Engineer: The target is the HTH gntR-type domain-containing protein from Falseniella ignava.

Target sequence: MNINSHLPIYEQLKQYFKSEIVSGNLTPGQELPSRRSIAQEFKVNPNTVQRAFKELEEEHIITTDANVPSRVTEDIQIIDALRHTLLQQAMIDFYQLIQQLNISPRTALEALNEFIQQKEEKQ

Starting minibinder: MSLLSRMRDSFFASLRRNGYPVGDGPLYLDADPMSPAQWARNYAQLAEADGDDSFDFAAFLDDYRRAA

Computed backbone of the complex, before any changes:
């Protein structure tokens, strides 16, 4: 995955919605604001929002019927599969990064374990 | 704070985490120049597609002209 900020806005908008859905901030079956209100509030080109929603619908992450608001899918199996896919993508990006930094996988794993341990002790 | 406003703030936060500079203006990467009337028509089309009857074309155009 490219960590660069040059990803198109429609792709960043898709990733935003995917993250909000897998985290539960947007729940299964939840009605989304209209595409118009999202475009206006987020200051994003309406065509960009339409493309993002079309692609999310094609991936079955949201459902859209004519003249009614879009909704998050009610299918929790789709949401679980999405969560797994996002985790796999993060693992791939992490592995590519440690190779670029010339960090051995063993050293990276130790560093990650320590980092996670510190976060859990603060809970 | 409304759901939409919280979503906007969260989206902007995600853009900043990805290194995208977020300012006050529209978020364009490959934006075509559009007149205020073209912006309003595109918003109205999206509102109709979702059954959103709350879009006020005249109010949008007035706000857009003042910001320009």
């Amino acid at each position: 995955m490219n960590i660069n900020s040059h990803l198109p806005i429609y792709e960043q908008l898709k990733q935003y919605f995917k993250s909000e859905i897998v985290s539960g901030n947007l729940t299964p079956g939840q009605e989304l604001p209209s595409r118009r209100s999202i475009a206006q509030e987020f200051k994003v080109n309406p065509n960009t929002v339409q493309r993002a929603f079309k692609e999310l619908e094609e991936e079955h992450i949201i459902t859209t019927d004519a003249n009614v608001p879009s909704r998050v899918t009610e299918d929790i199996q789709i949401i679980d599969a999405l969560r797994h896919t996002l985790l796999q993508q993060a693992m791939i990006d992490f592995y590519q990064l440690i190779q670029q930094l010339n960090i051995s996988p063993r050293t990276a794993l130790e560093a990650l374990n320590e980092f996670i341990q510190q976060k859990e002790e603060k809970q | 704070m409304s759901l939409l406003s919280r979503m906007r703030d969260s989206f902007f936060a995600s853009l900043r985490r990805n290194g995208y500079p977020v300012g006050d203006g529209p978020l364009y990467l490959d934006a075509d120049p559009m007149s205020p009337a073209q912006w309003a028509r595109n918003y109205a089309q999206l509102a109709e597609a979702d059954g959103d009857d709350s879009f006020d074309f005249a109010a949008f155009l007035d706000d857009y002209r003042r910001a320009a």

Analyst: All structures and binding effects here are computed predictions, not measurements.

Engineer: Does the binder mutation F11->L enhance affinity, reduce it or leave it alone?

Analyst: It sharply reduces predicted affinity. In helix 1, F11 rests against target Q12, L13, Y16 and F42, and with leucine no reliable pose emerges. This largely nonpolar patch probably needs the broad aromatic ring.

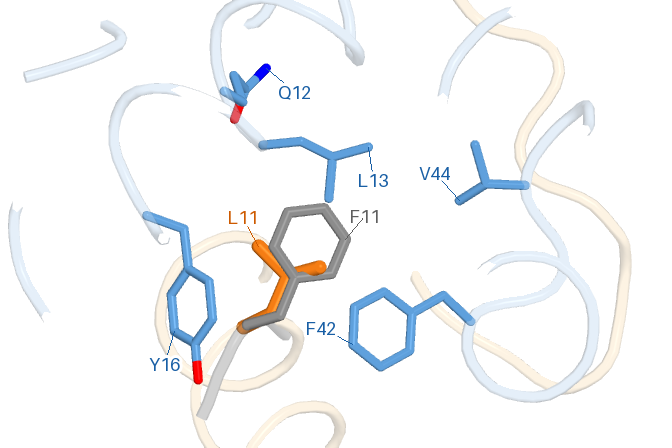
F11->L beside target Q12, L13, Y16 and F42, with the old side chain gray, the new one orange and target residues blue. Throughout, dashed lines are the polar contacts of just the one model drawn; some don't hold up in repeat predictions, and the text doesn't count them.

Engineer: Is S10->E + F12->H + N18->L + W39->M tolerated without loss of affinity?

Analyst: Yes, predicted affinity even improves, making this design the reference. In helix 1, E10 adds a hydrogen bond to target Y16, despite nearing the like charge of target E20. H12 adds one to the target's F42 backbone, while L18 stays peripheral. In helix 2, M39 keeps target P46 but gives up N45. The new bonds may help, though no mutation is isolated.

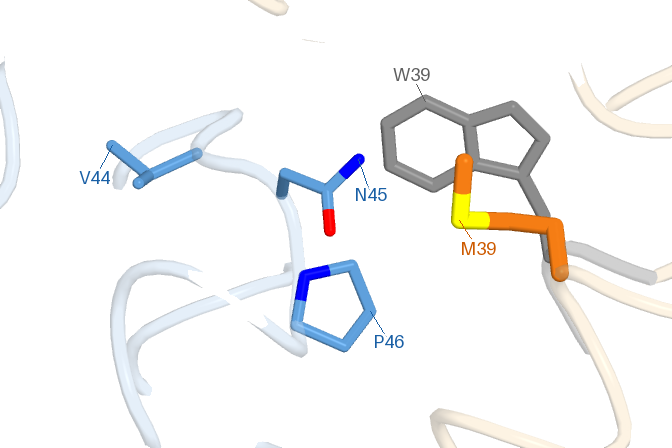
W39->M beside target V44, N45 and P46.

Engineer: Does Y43->M impair binding?

Analyst: No, predicted binding improves greatly, and this becomes the reference. Methionine in helix 2 keeps tyrosine's packing against target R36, A39, Q40 and P46, losing its hydrogen bond to the A39 backbone. The binder's loop gains hydrogen bonds, from L29 to target K43 and from D30 to target N45 and T48. A slimmer, flexible side chain may let the loop settle.

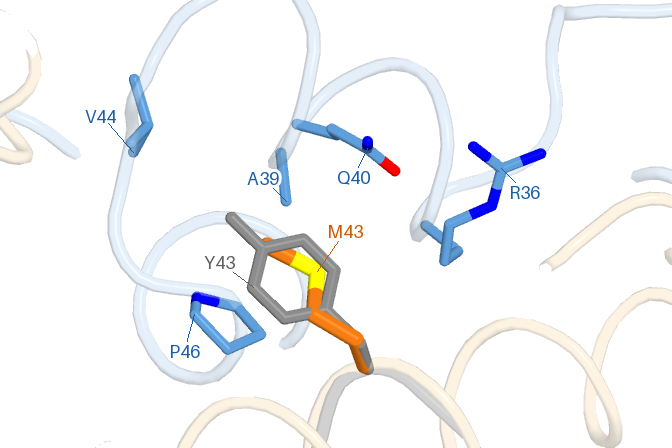
Y43->M among target R36, A39, Q40 and P46.

Engineer: How does G25->E + A49->K + D50->T + G51->K alter the interaction?

Analyst: The modelled interaction is greatly diminished. In helix 2, T50 loses aspartate's salt bridge and hydrogen bond with target R35, and K49 loses the backbone bond to target N67. Loop residues E25 and K51 make little or no contact. Removing an acid and adding lysines near target arginines is plausibly unfavorable.

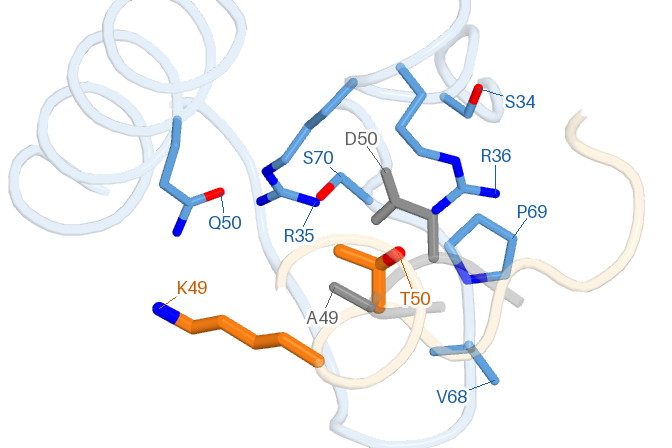
D50->T and A49->K near target S34, R35 and R36.

Engineer: True or false: L4->E + D50->E makes a weaker binder.

Analyst: True, it is predicted to be much weaker. In helix 1, E4 loses leucine's packing on target S37 and I38 and puts an acid beside target E41. E50 keeps the salt bridge to target R35, but binder D52 stops packing on target S34. Either mutation could be responsible.

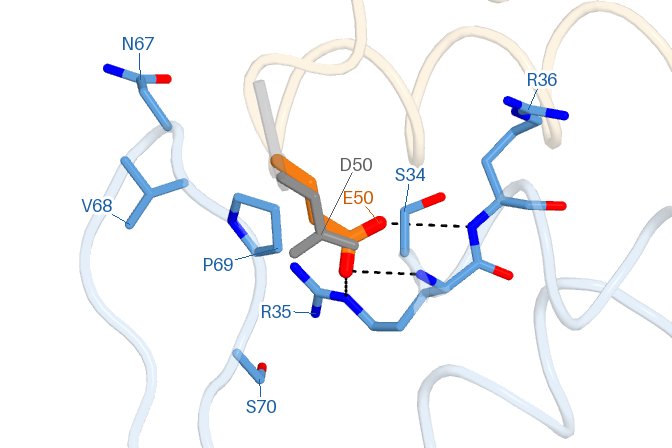
D50->E beside target S34, R35 and R36.

Engineer: How would you classify D50->E + D52->N?

Analyst: Strongly detrimental in the prediction. E50 pairs with both target R35 and R36, but loop residue N52 loses aspartate's hydrogen bond to target S34 and salt bridge to R36. The binder's backbone bonds to target N67 also disappear. One longer acid apparently cannot replace two short ones.

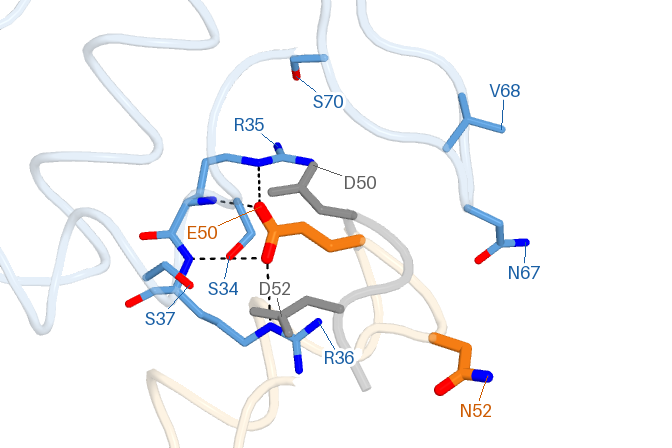
D50->E and D52->N near target S34, R35 and R36.

Engineer: Is S5->A + M43->I tolerated?

Analyst: No, much of the predicted affinity is lost. A5 in helix 1 gives up a faint contact with target E41. I43 keeps target R36 and P46 but misses A39 and Q40, suggesting that a shorter, branched side chain fits poorly, although S5->A may contribute.

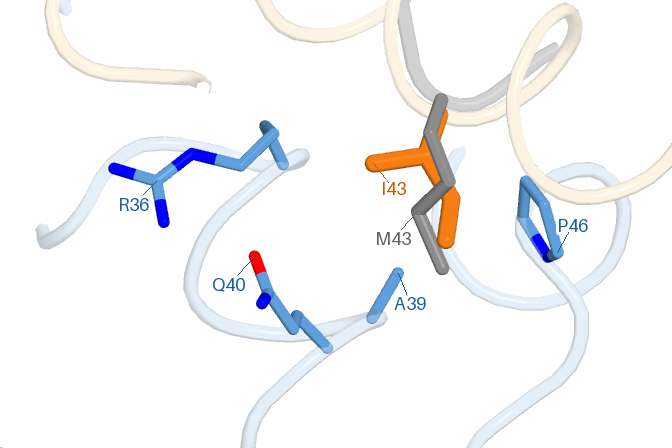
M43->I among target R36, A39, Q40 and P46.

Engineer: Does D50->H + F60->Y impair binding?

Analyst: Yes, severely, according to the prediction. H50 hydrogen bonds to target R35 but forms no salt bridge, while Y60 in helix 3 lies against target Q40 as phenylalanine does. The missing negative charge is the likelier cause.

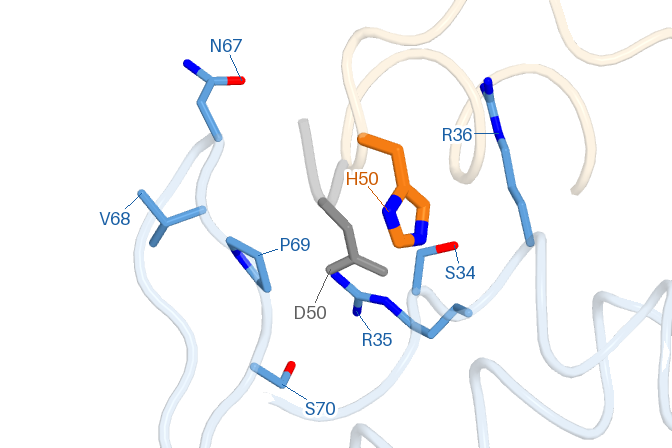
D50->H beside target S34, R35 and R36.

Engineer: What does E48->N do to the interaction?

Analyst: It leaves the predicted strength essentially unaltered, and the reference stays. This helix 2 position goes from a backbone hydrogen bond with target N67 to a glancing contact, so that bond and the glutamate's charge both seem dispensable.

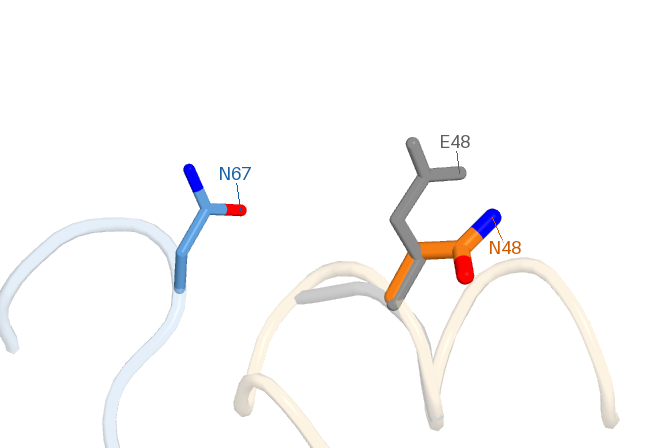
E48->N beside target N67.

Engineer: True or false: N42->F weakens the binder.

Analyst: False; predicted binding barely shifts, and the mutation is not kept. In helix 2, the ring retains asparagine's contact with target P46 and adds N47, while binder Y28 loses its packing on target K43 and V44. Gains and losses may cancel.

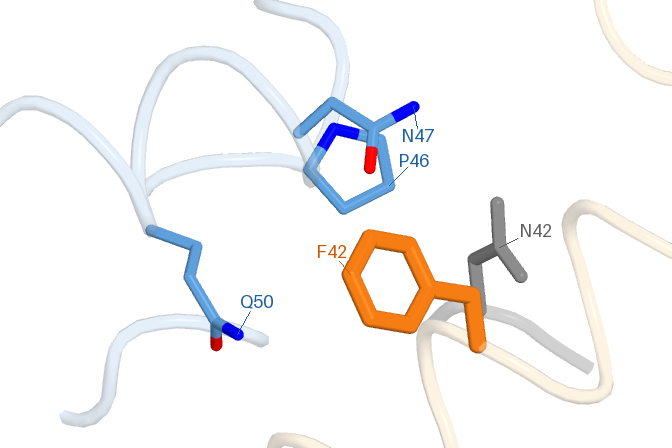
N42->F near target P46, N47 and Q50.

Engineer: Is S5->A + L29->V + M43->V + A44->Q enhancing, neutral or detrimental?

Analyst: Predicted to be highly detrimental. Like isoleucine, V43 falls short of target A39 and Q40. Loop residue V29 trades its backbone bond with target K43 for packing on target I9, and binder D30 loses its hydrogen bonds to target N45 and T48. A5 and Q44 contribute little contact. Both the pocket and the loop may be suffering.

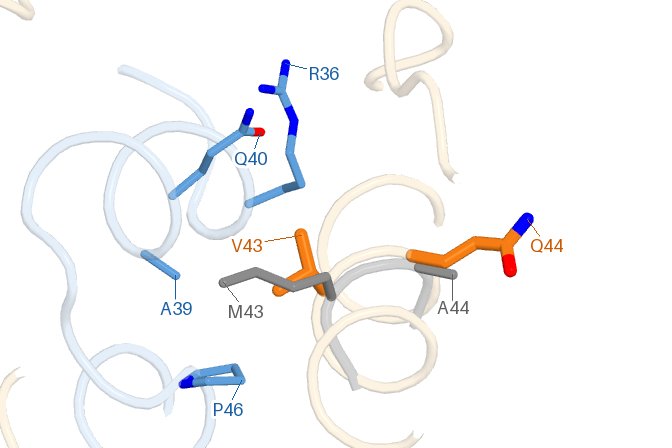
M43->V and A44->Q near target R36, A39, Q40 and P46.

Engineer: Can the binder take L15->G without losing affinity?

Analyst: No, predicted affinity falls. In helix 1, leucine covers target I9 and Q12, whereas glycine only brushes Q12. Binder Y20 also loses its bond to the target's L7 backbone. Glycine removes nonpolar surface and may loosen the helix.

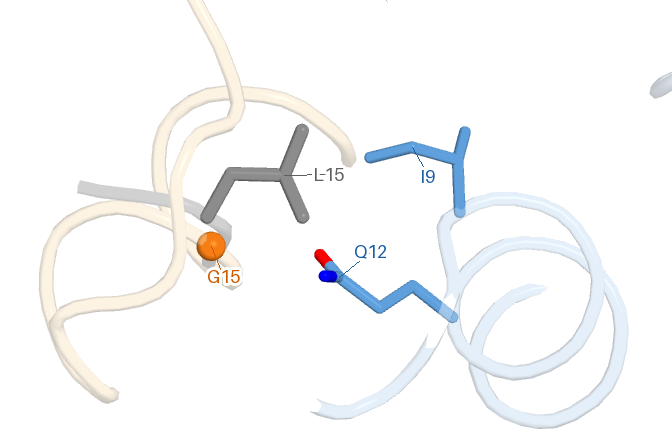
L15->G beside target I9 and Q12.

Engineer: Does M34->E + A49->L impair binding?

Analyst: No, it improves predicted binding, giving a new reference. L49 keeps the backbone bond to target N67 and adds packing on target R35, whose long aliphatic stem suits leucine. Loop residue E34 drops methionine's faint contacts with target N45 and N47. The added packing is a plausible explanation, but neither mutation appears alone.

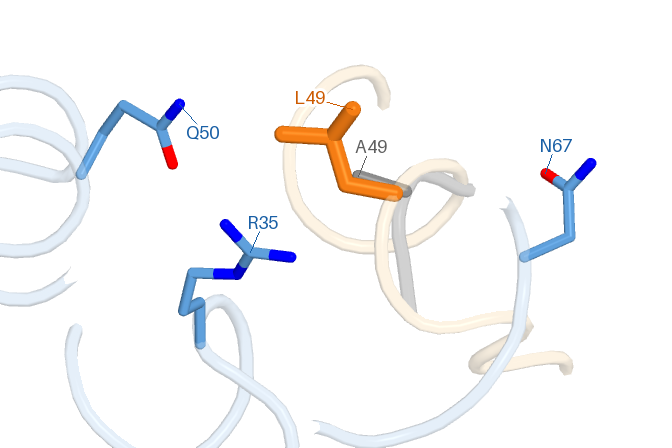
A49->L near target R35, Q50 and N67.

Engineer: How does S5->A + L18->N + Y28->F + M43->F change the interaction?

Analyst: It is much diminished in the prediction. A5 loses a hydrogen bond to target E41, while N18 gains one to target Q12 and binder Y20 loses its own. Loop residue F28 still meets target K43 and V44, and F43 keeps methionine's partners. These contacts don't clearly explain so large a drop, though a ring at 43 again fares worse than methionine.

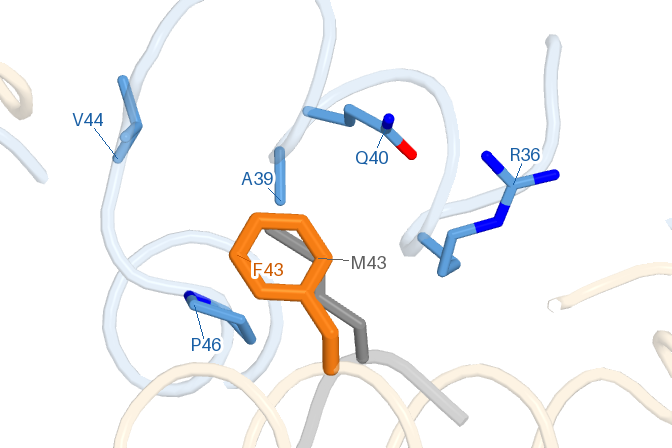
M43->F among target R36, A39, Q40 and P46.

Engineer: True or false: F11->S + D30->N makes a weaker binder.

Analyst: True, far weaker in the model. S11 retains only target F42, abandoning Q12, L13 and Y16. Loop residue N30 preserves contact with target I9 and the hydrogen bond to T48. Given the result with F11->L, the missing ring is the main suspect.

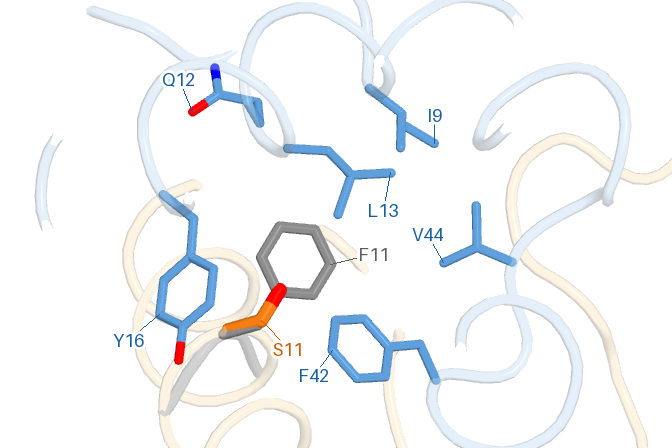
F11->S beside target Q12, L13, Y16 and F42.

Engineer: How would you classify L18->P + Y20->H + D50->N + S54->R?

Analyst: Severely detrimental in the prediction, with no dependable pose to inspect. In the reference, loop residue Y20 hydrogen bonds to target L7 and Q12, D50 pairs with target R35, and loop residue S54 bonds to target R36. Neutralizing D50 and putting arginine near R36 could both hurt, and proline may distort helix 1.

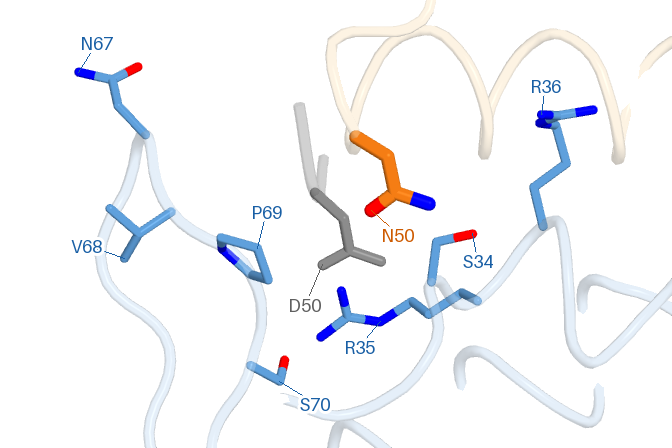
D50->N near target S34, R35 and R36.

Engineer: Is F11->K + M43->Q tolerated?

Analyst: No, predicted affinity drops steeply, and the binder's placement is uncertain. Lysine would bring charge to the patch around target L13, Y16 and F42. Glutamine has roughly methionine's length but would put a polar amide by target A39 and P46. Both sites probably prefer nonpolar partners.

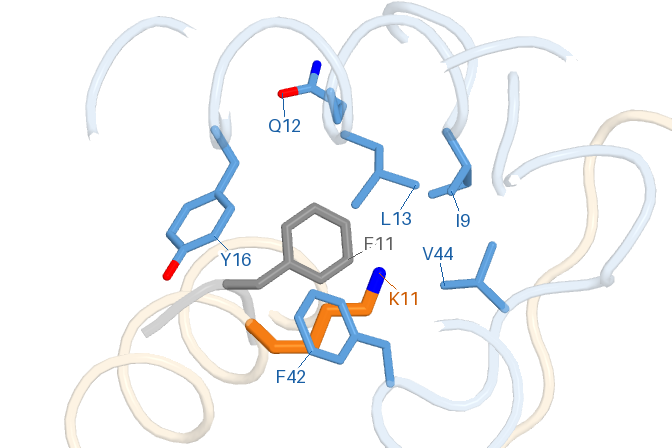
F11->K overlaid on the reference pose, near target L13, Y16 and F42.

Engineer: Does Y28->F + L46->K + E48->D + D50->N impair binding?

Analyst: Yes, predicted binding is heavily impaired, and no trustworthy pose results. In the reference, L46 in helix 2 nestles against target R35, R36, P46 and Q50. Lysine there could repel the arginines just as N50 removes a balancing charge. The milder mutations affect Y28, beside target K43 and V44, and E48, which grazes target N67.

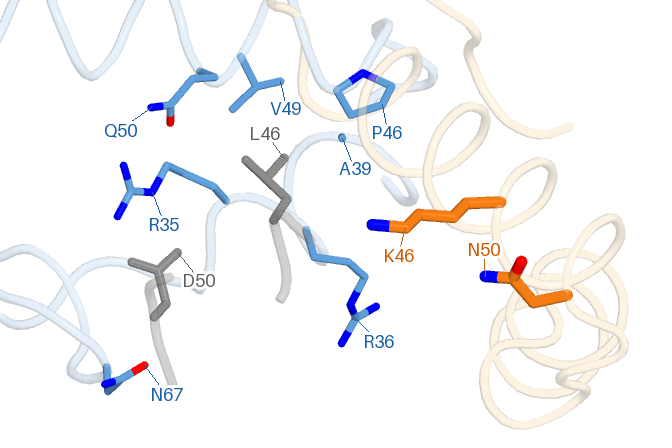
D50->N and L46->K overlaid on the reference pose, near target R35, R36, P46 and Q50.

Engineer: Which design is best overall?

Analyst: The one carrying S10->E + F12->H + N18->L + M34->E + W39->M + Y43->M + A49->L. It has a confidently modelled interface and is predicted to bind far better than the start.

Its sequence is: MSLLSRMRDEFHASLRRLGYPVGDGPLYLDADPESPAQMARNMAQLAELDGDDSFDFAAFLDDYRRAA

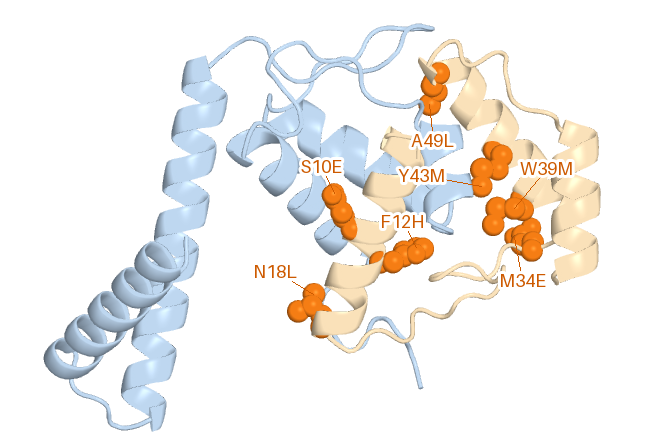
The final complex, with the target pale blue, the binder pale orange and side chains that differ from the start as orange spheres.

Engineer: What does this target want from a binder?

Analyst: The predictions favor nonpolar packing from helix 1: aromatic F11 against target L13, Y16 and F42, supported by L15 near target Q12 and probably L4 on target I38. In helix 2, they favor flexible, unbranched M43 between target R36, A39, Q40 and P46, with L46 and L49 along the target's arginines. Short acids at binder positions 50 and 52 complement target R35 and R36, and the best design also holds target K43 and T48 through loop residues L29 and D30.

They disfavor replacing F11, glycine at binder position 15, and aromatic, branched or polar side chains at 43. Designs that alter D50 or add positive charge near the target's arginines also fare poorly, although those mutations always come with others.